User: The target is an LSM domain protein from Eubacteriales: MVNIWDFANSSIVKLRTIEGNEYKGKVVCVDDAEEDEEVTEDSITIDVKGKYIGFNQSEIEIIEEVK
The starting antibody Fv, numbered sequentially along each chain, is: VH: QVQLPESGPRLVKPSETLSLTCSVSGESVSKRNVRWTWIRQHPGKGLEWIGNIFNGRVTDYSPSLKTRLTISIDTSKNQFYLRLNSATAADTAVYYCARERGYYTGPFILVFELDVWGQGTTVTVSS VL: DIVMTQSPLSLPVTPGEPASISCRSSQSLVDFNDNNDLDWYLQKPGQSPQLLIYLASTRYSGVPDRFSGSGSGTYFTLKISRVEAEDVGVYYCMQNLQVRLTFGQGTKVEIK

Computed backbone of the complex, before any changes:
């Protein structure tokens, strides 16, 4: 199990979801769960060619820093 | 229910700082997956995106303004702000604050919609 | 930047007539989930813009069904099946594929 907080200070990451989709982008932020809202997990947001994509911790199979 | 009144000086002298406040009611400025957004409209012209603050801390600015632009938030007052340094006549416009609310439309992808707008405030930059 | 180009820029109508506005983007607005990230807004005289259509074709809550959106990729259309007097104003398309939002020039719809 990966911990997305290990990537909070990374510049660029490669990410594969548990559904097999792959993304590469700049880390925008990592956020805590918001328990009284629809978001119940910590999440990481990345910028892929100008579009922000957010991933909950449980949705990520593989994430790695790109040098 | 969510309301976004803008406030600030209506007249700004050239070279001074244009400063506006958006007071948010009905929702926290710290709400996750929201971009708190500034948009302006020059006289007789269309809409121009200025920038936003995402999840209370990540800013994105229009490239043409970014060297002069600061967007910030005050969670204790539930407000967000626009500061545009070194104002010129070209900055004369109606300024809107707006909520860009994120929705998941499939796995992991947020789509953001400008679904709530302030009433707009006119700022004139003139000597 | 993604450039949005609207046509026509001025559209005089008679109430009860249909109206059609087109919007072209300088690049595809299809996102990674195959959605078209294209919105339509109406700015009525003296008012703030209001959201009409999002994801190219989905009506926002409370928007009458005489408004419809269609299109994909780089070309999109907003249609009003029968224009009413309250529909006058300036219509804008907007792309939200990217964080940096860009709007079309606007189409002024007015009663002739």

Reply: All structures and binding effects here are inferred by computation, not observed.

User: The first trial makes the replacements VH Val111Ile and VL Asp31Pro. What happens?

Reply: The valine grazes target Lys51, and the aspartate rests against it. Predicted binding is essentially unchanged, so the start remains the reference. Both contacts persist, suggesting this aspartate's charge is dispensable.

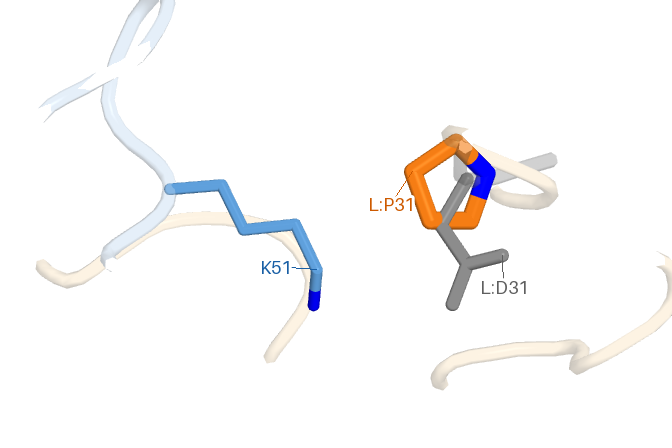
VL Asp31Pro beside Lys51, with the old side chain gray, the new orange and the target blue. Here and below, any dashes link polar atoms that lie close in one sampled model; the text follows the consensus of the predictions, so the two can differ.

User: What about VH Asn33Phe, VH Phe108Ile and VL Thr58Lys?

Reply: The asparagine brushes target Val39, the phenylalanine contacts Thr17, Gly54, Phe55 and Glu59, and the threonine has no steady partner. The variant is predicted to bind much more tightly and becomes the reference. VH Phe33 covers target Val39, Ser43 and Gly54, while VH Ile108 meets Ile53 and Phe55. Added hydrophobic burial probably contributes, though no replacement is isolated.

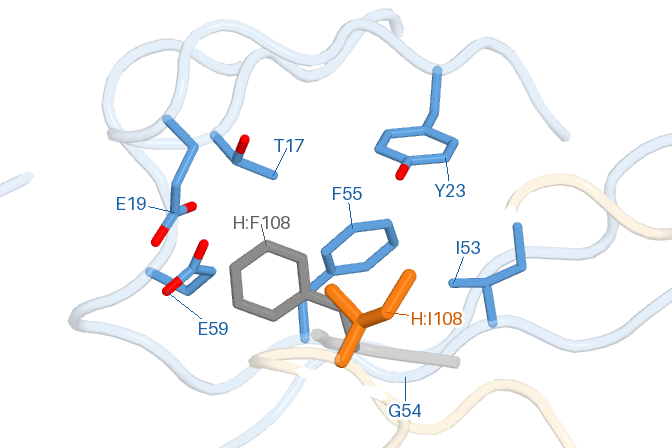
VH Phe108Ile near target Ile53, Gly54 and Phe55.

User: And VL Phe32Pro with VL Asn33Arg?

Reply: The phenylalanine lies against target Tyr23, Val48 and Ile53; the asparagine lacks steady contacts. The pair is expected to help and is carried forward. Proline makes only light contact, but arginine forms a salt bridge with target Glu19, perhaps offsetting the lost packing.

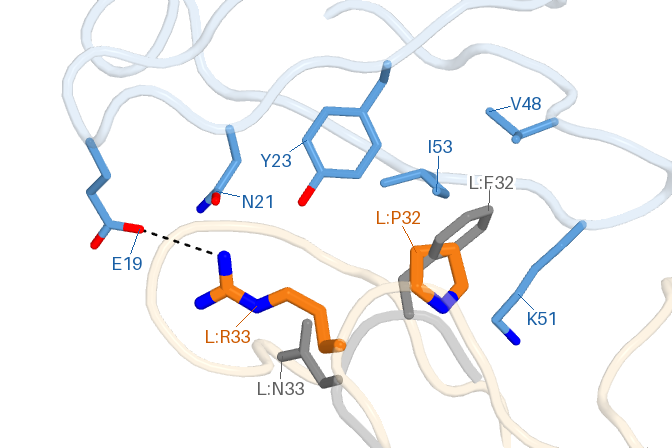
VL Phe32Pro and Asn33Arg near target Glu19, Tyr23 and Ile53.

User: How do VH Arg57Lys and VH Leu110Val fare?

Reply: The arginine bonds to target Asp31 and Val30's backbone; the leucine contacts Lys51 and Ile53. Little change is expected, and the reference stays. Lysine preserves both bonds and valine keeps its backbone bond to Lys51, which may explain the tolerance.

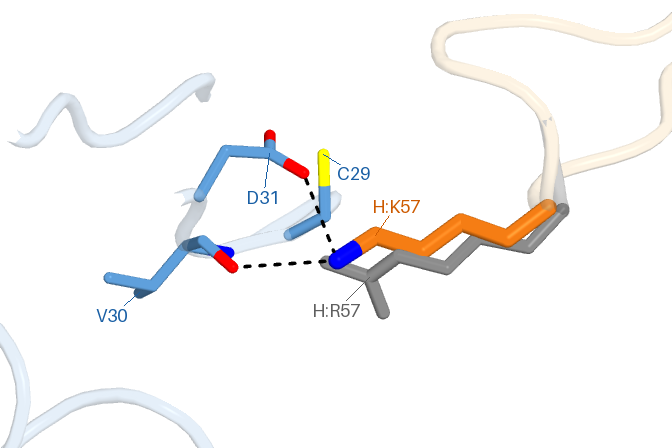
VH Arg57Lys beside target Cys29, Val30 and Asp31.

User: Next, VH Arg35Val with VH Ile108Asn?

Reply: The arginine skims target Tyr52, and the isoleucine sits on Ile53 and Phe55. Predicted binding is far weaker. No reliable pose emerges, so I can only suspect that polar asparagine suits that hydrophobic patch poorly.

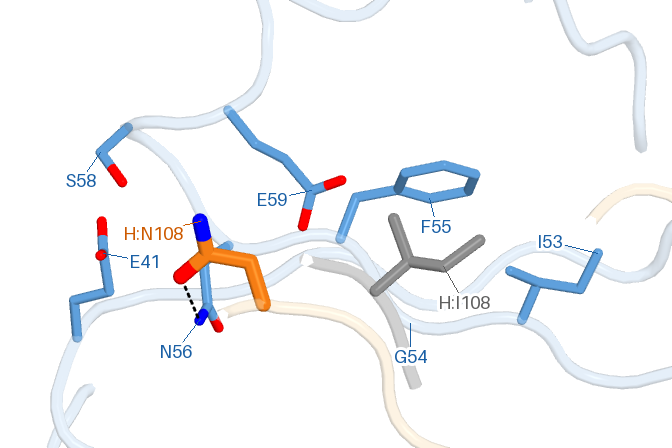
VH Ile108Asn near target Ile53 and Phe55.

User: What of VH Lys31Tyr and VH Asn55Arg?

Reply: The lysine pairs with target Glu34, Glu37 and Glu38; the asparagine hydrogen-bonds to Asp31. These replacements are expected to hurt badly. The pose is uncertain, but tyrosine cannot form lysine's salt bridges, a plausible cost.

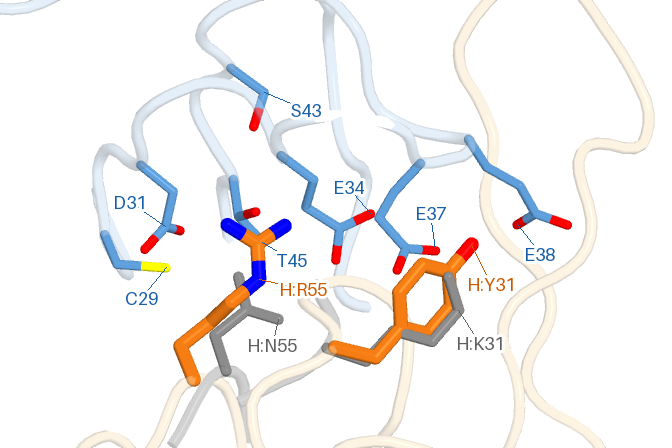
VH Asn55Arg and Lys31Tyr, overlaid on the earlier pose, near target Asp31, Glu34, Glu37 and Glu38.

User: Suppose we make VH Phe54Leu and VL Pro32Ser?

Reply: The phenylalanine spans target Val28, Cys29, Thr45 and Tyr52; the proline grazes Tyr23, Lys51 and Ile53. This design is predicted to bind much more weakly. Serine's contacts remain light, while leucine retains only Tyr52, apparently covering too little surface.

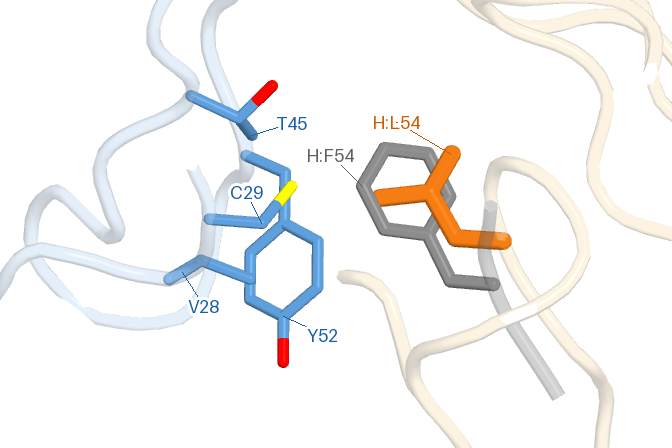
VH Phe54Leu with target Val28, Cys29, Thr45 and Tyr52.

User: And VH Lys31Gln with VL Leu97Arg?

Reply: The lysine engages the target's glutamate loop, and the leucine brushes Gly50 and Lys51. Together they are expected to hurt. Arginine bonds to target Lys49's backbone, but neutral glutamine merely rests on Glu37, and VH Arg32 loses contacts. Missing charge pairs may be responsible.

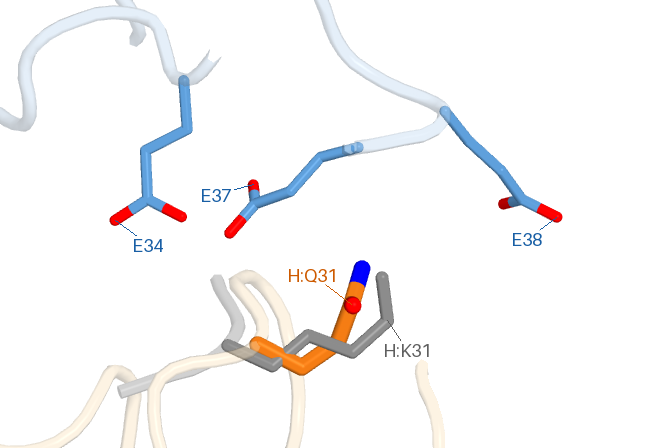
VH Lys31Gln near target Glu34, Glu37 and Glu38.

User: What if VH Phe54Leu accompanies VH Asp60Asn and VL Leu97Phe?

Reply: VH Phe54 covers its broad patch, VH Asp60 hydrogen-bonds to target Tyr52, and VL Leu97 skims Gly50 and Lys51. Much weaker binding is predicted. Asparagine keeps the bond and the new phenylalanine engages Lys51, so suspicion again falls on VH Leu54, which reaches only Tyr52.

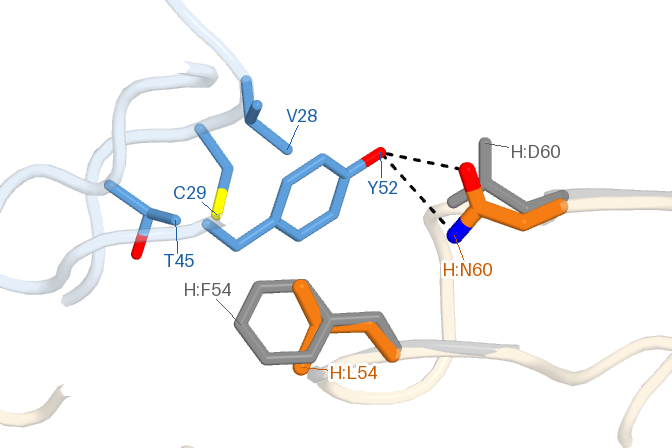
VH Phe54Leu and Asp60Asn around target Cys29, Thr45 and Tyr52.

User: How about VH Arg32Lys and VH Pro107Arg?

Reply: The arginine contacts target Asp31, Asp32, Glu34 and Val39; the proline lies against Glu19 and Glu59. Predicted binding holds steady, and the reference stays. The new arginine pairs with Glu59, possibly balancing lysine's reduced contacts and the lost bridge from VL Arg33 to target Glu19.

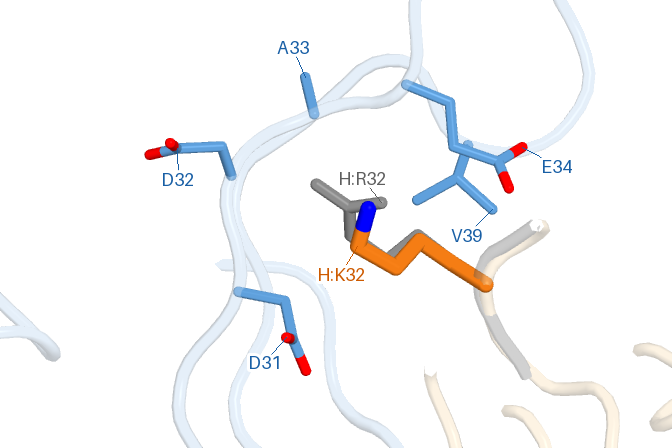
VH Arg32Lys near target Asp31, Asp32 and Glu34.

User: Consider VH Arg57Phe, VH Val58Asp and VH Pro107Leu.

Reply: The arginine bonds to target Val30 and Asp31, the valine touches Val28, and the proline meets Glu19 and Glu59. The combination is expected to hurt severely. Without a trustworthy pose, explanation is tentative: it removes a positive charge and adds a negative one beside an acidic surface.

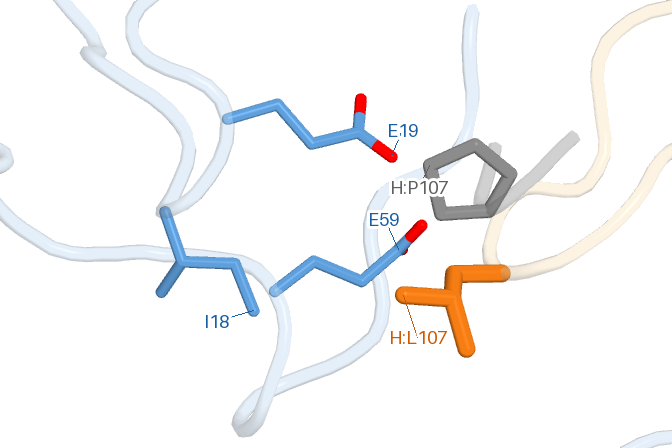
VH Pro107Leu near target Glu19 and Glu59.

User: What about VH Lys31Tyr, VH Leu110Trp and VL Leu97Glu?

Reply: The lysine pairs with target glutamates, VH Leu110 holds target Lys51 and Ile53, and VL Leu97 grazes Gly50 and Lys51. The variant is predicted to bind far more weakly. Tyrosine trades salt bridges for a hydrogen bond to target Asp36, glutamate gains nothing, and tryptophan loses the backbone bond to Lys51, perhaps through bulk.

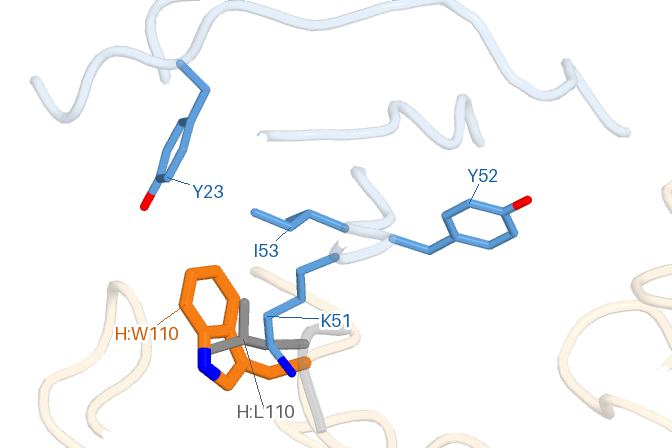
VH Leu110Trp beside target Lys51 and Ile53.

User: And VH Asp60Leu with VL Arg33Leu?

Reply: The aspartate bonds to target Tyr52, the arginine to Glu19. They are expected to hurt greatly. VH Leu60 finds no steady partner and VL Leu33 only brushes target Tyr23, so two polar links probably go uncompensated.

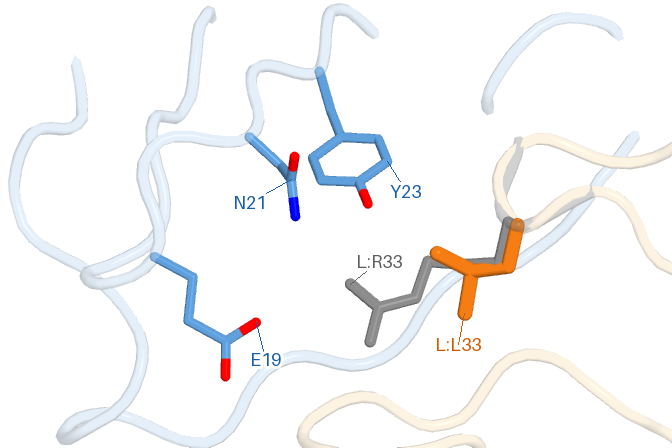
VL Arg33Leu near target Glu19 and Tyr23.

User: What happens with VH Arg35Phe and VH Pro107Gly?

Reply: The arginine skims target Tyr52; the proline rests on Glu19 and Glu59. This design is predicted to bind more tightly and becomes the reference. Phenylalanine packs against Tyr52, although VH Asp60 loses its bond there. Glycine makes little contact, but VH Ile109 settles onto target Gly54. Aromatic packing, loop freedom or both could contribute.

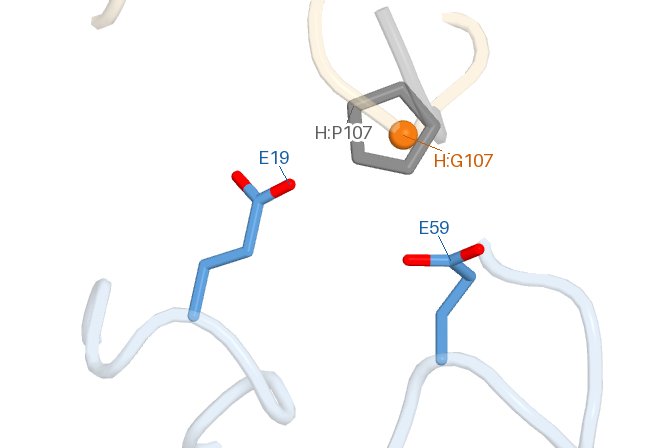
VH Pro107Gly near target Glu19 and Glu59.

User: Next, VH Phe33Leu, VH Val58Leu and VH Ile108Val?

Reply: The phenylalanine covers target Val39, Ser43 and Gly54; the valine, Val28 and Cys29; the isoleucine, Tyr23, Ile53 and Phe55. Predicted binding falls sharply. VH Leu33 keeps only target Val39, VH Leu58 only Val28, and VH Val108 shifts to Glu59, suggesting that hydrophobicity without the matching shape is insufficient.

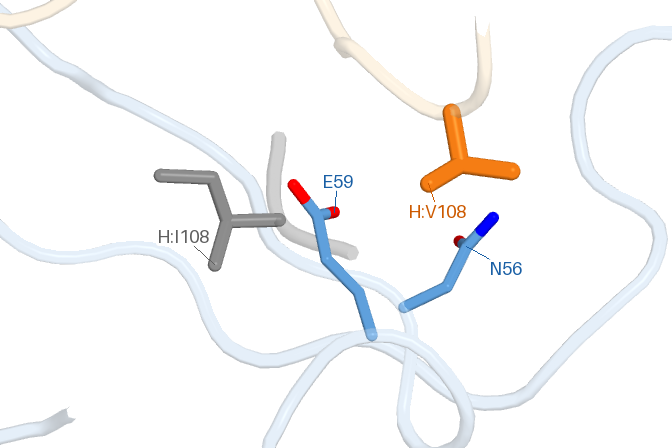
VH Ile108Val near target Asn56 and Glu59, with the old binder overlaid on the new pose.

User: How about VH Phe33Trp, VH Gly106Arg and VH Ile109Thr?

Reply: The phenylalanine covers that same patch, the glycine grazes target Glu19, and the isoleucine packs against and backbone-bonds to Gly54. The set is expected to hurt. Tryptophan preserves the contacts and arginine adds little. Threonine keeps the bond but loses the packing, a possible cause.

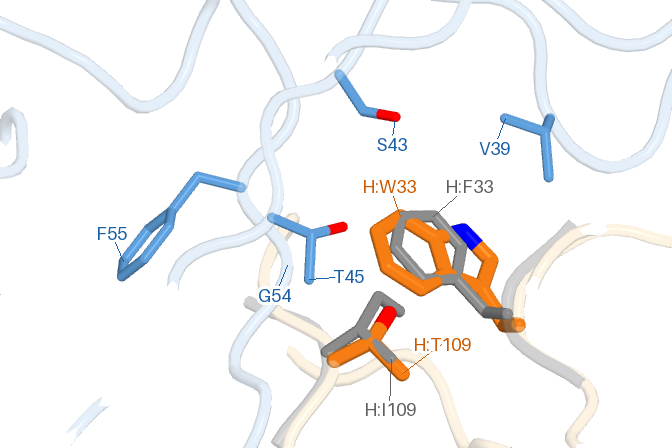
VH Phe33Trp and Ile109Thr near target Val39, Ser43 and Gly54.

User: And VH Gly106Phe, VH Gly107Trp and VH Leu110Gln?

Reply: The glycines brush target Glu19 and Glu59 respectively; the leucine holds Lys51 and Ile53. Weaker binding is predicted. Phenylalanine makes little contact, tryptophan bonds to Glu19, and glutamine retains leucine's partners. The contacts explain little, though VH Ile109 loses its packing on target Gly54.

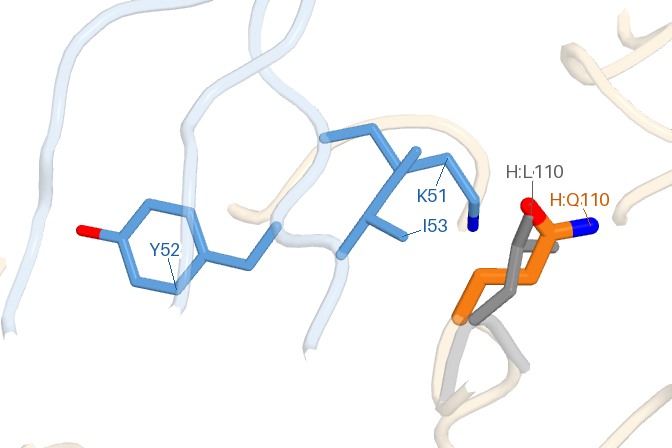
VH Leu110Gln beside target Lys51 and Ile53.

User: What about VH Ile109Val with VH Phe112Leu?

Reply: The isoleucine grips target Gly54, and the phenylalanine skims Tyr52. These replacements are expected to hurt considerably. Valine loses the backbone bond and packing, and leucine has no steady contact, suggesting the loop sits less snugly.

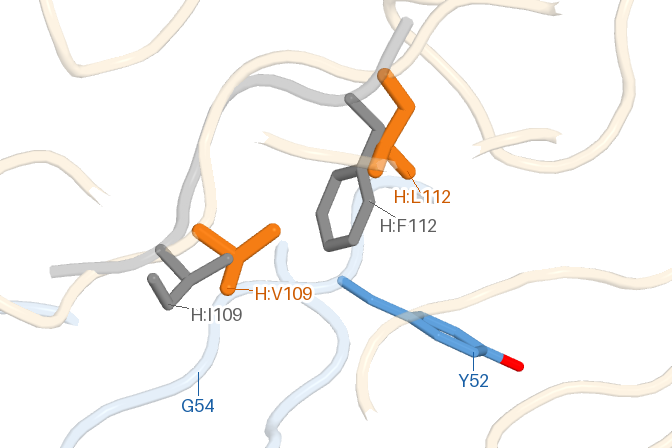
VH Ile109Val and Phe112Leu near target Tyr52 and Gly54.

User: Which design comes out best, and what does this target want?

Reply: The best carries VH Asn33Phe, Arg35Phe, Pro107Gly and Phe108Ile, plus VL Phe32Pro, Asn33Arg and Thr58Lys: VH: QVQLPESGPRLVKPSETLSLTCSVSGESVSKRFVFWTWIRQHPGKGLEWIGNIFNGRVTDYSPSLKTRLTISIDTSKNQFYLRLNSATAADTAVYYCARERGYYTGGIILVFELDVWGQGTTVTVSS VL: DIVMTQSPLSLPVTPGEPASISCRSSQSLVDPRDNNDLDWYLQKPGQSPQLLIYLASKRYSGVPDRFSGSGSGTYFTLKISRVEAEDVGVYYCMQNLQVRLTFGQGTKVEIK

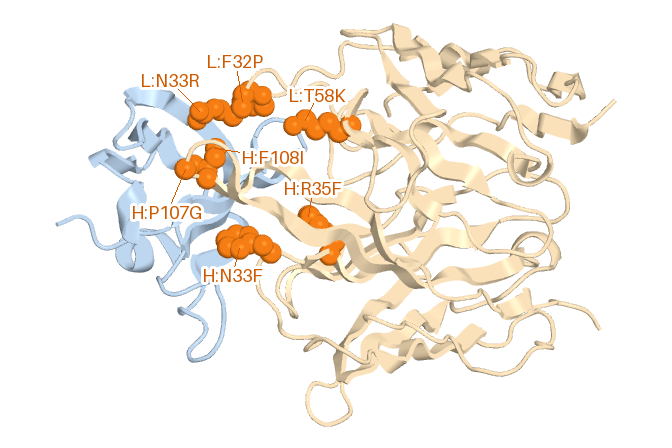
The final complex, target pale blue and binder pale orange, with changed side chains as orange spheres.

It is predicted to bind much more tightly than the start, with a confidently modelled interface. Since replacements come in groups, individual roles remain inferences.

The predictions favor positive side chains at VH 31, 32 and 57, facing the target's acidic stretch from Asp31 to Glu38. They favor aromatic rings at VH 33 over target Val39 and Gly54, and at VH 35 and 54 around Tyr52. VH Ile108 suits target Ile53 and Phe55, while VH Ile109, VH Leu110 and VL Val99 supply backbone bonds to target Gly54, Lys51 and Gly50 respectively.

They argue against neutralizing VH 31 or 57, shrinking VH 33, 54, 108 or 109, making VH 108 polar, or crowding VH 110 with tryptophan.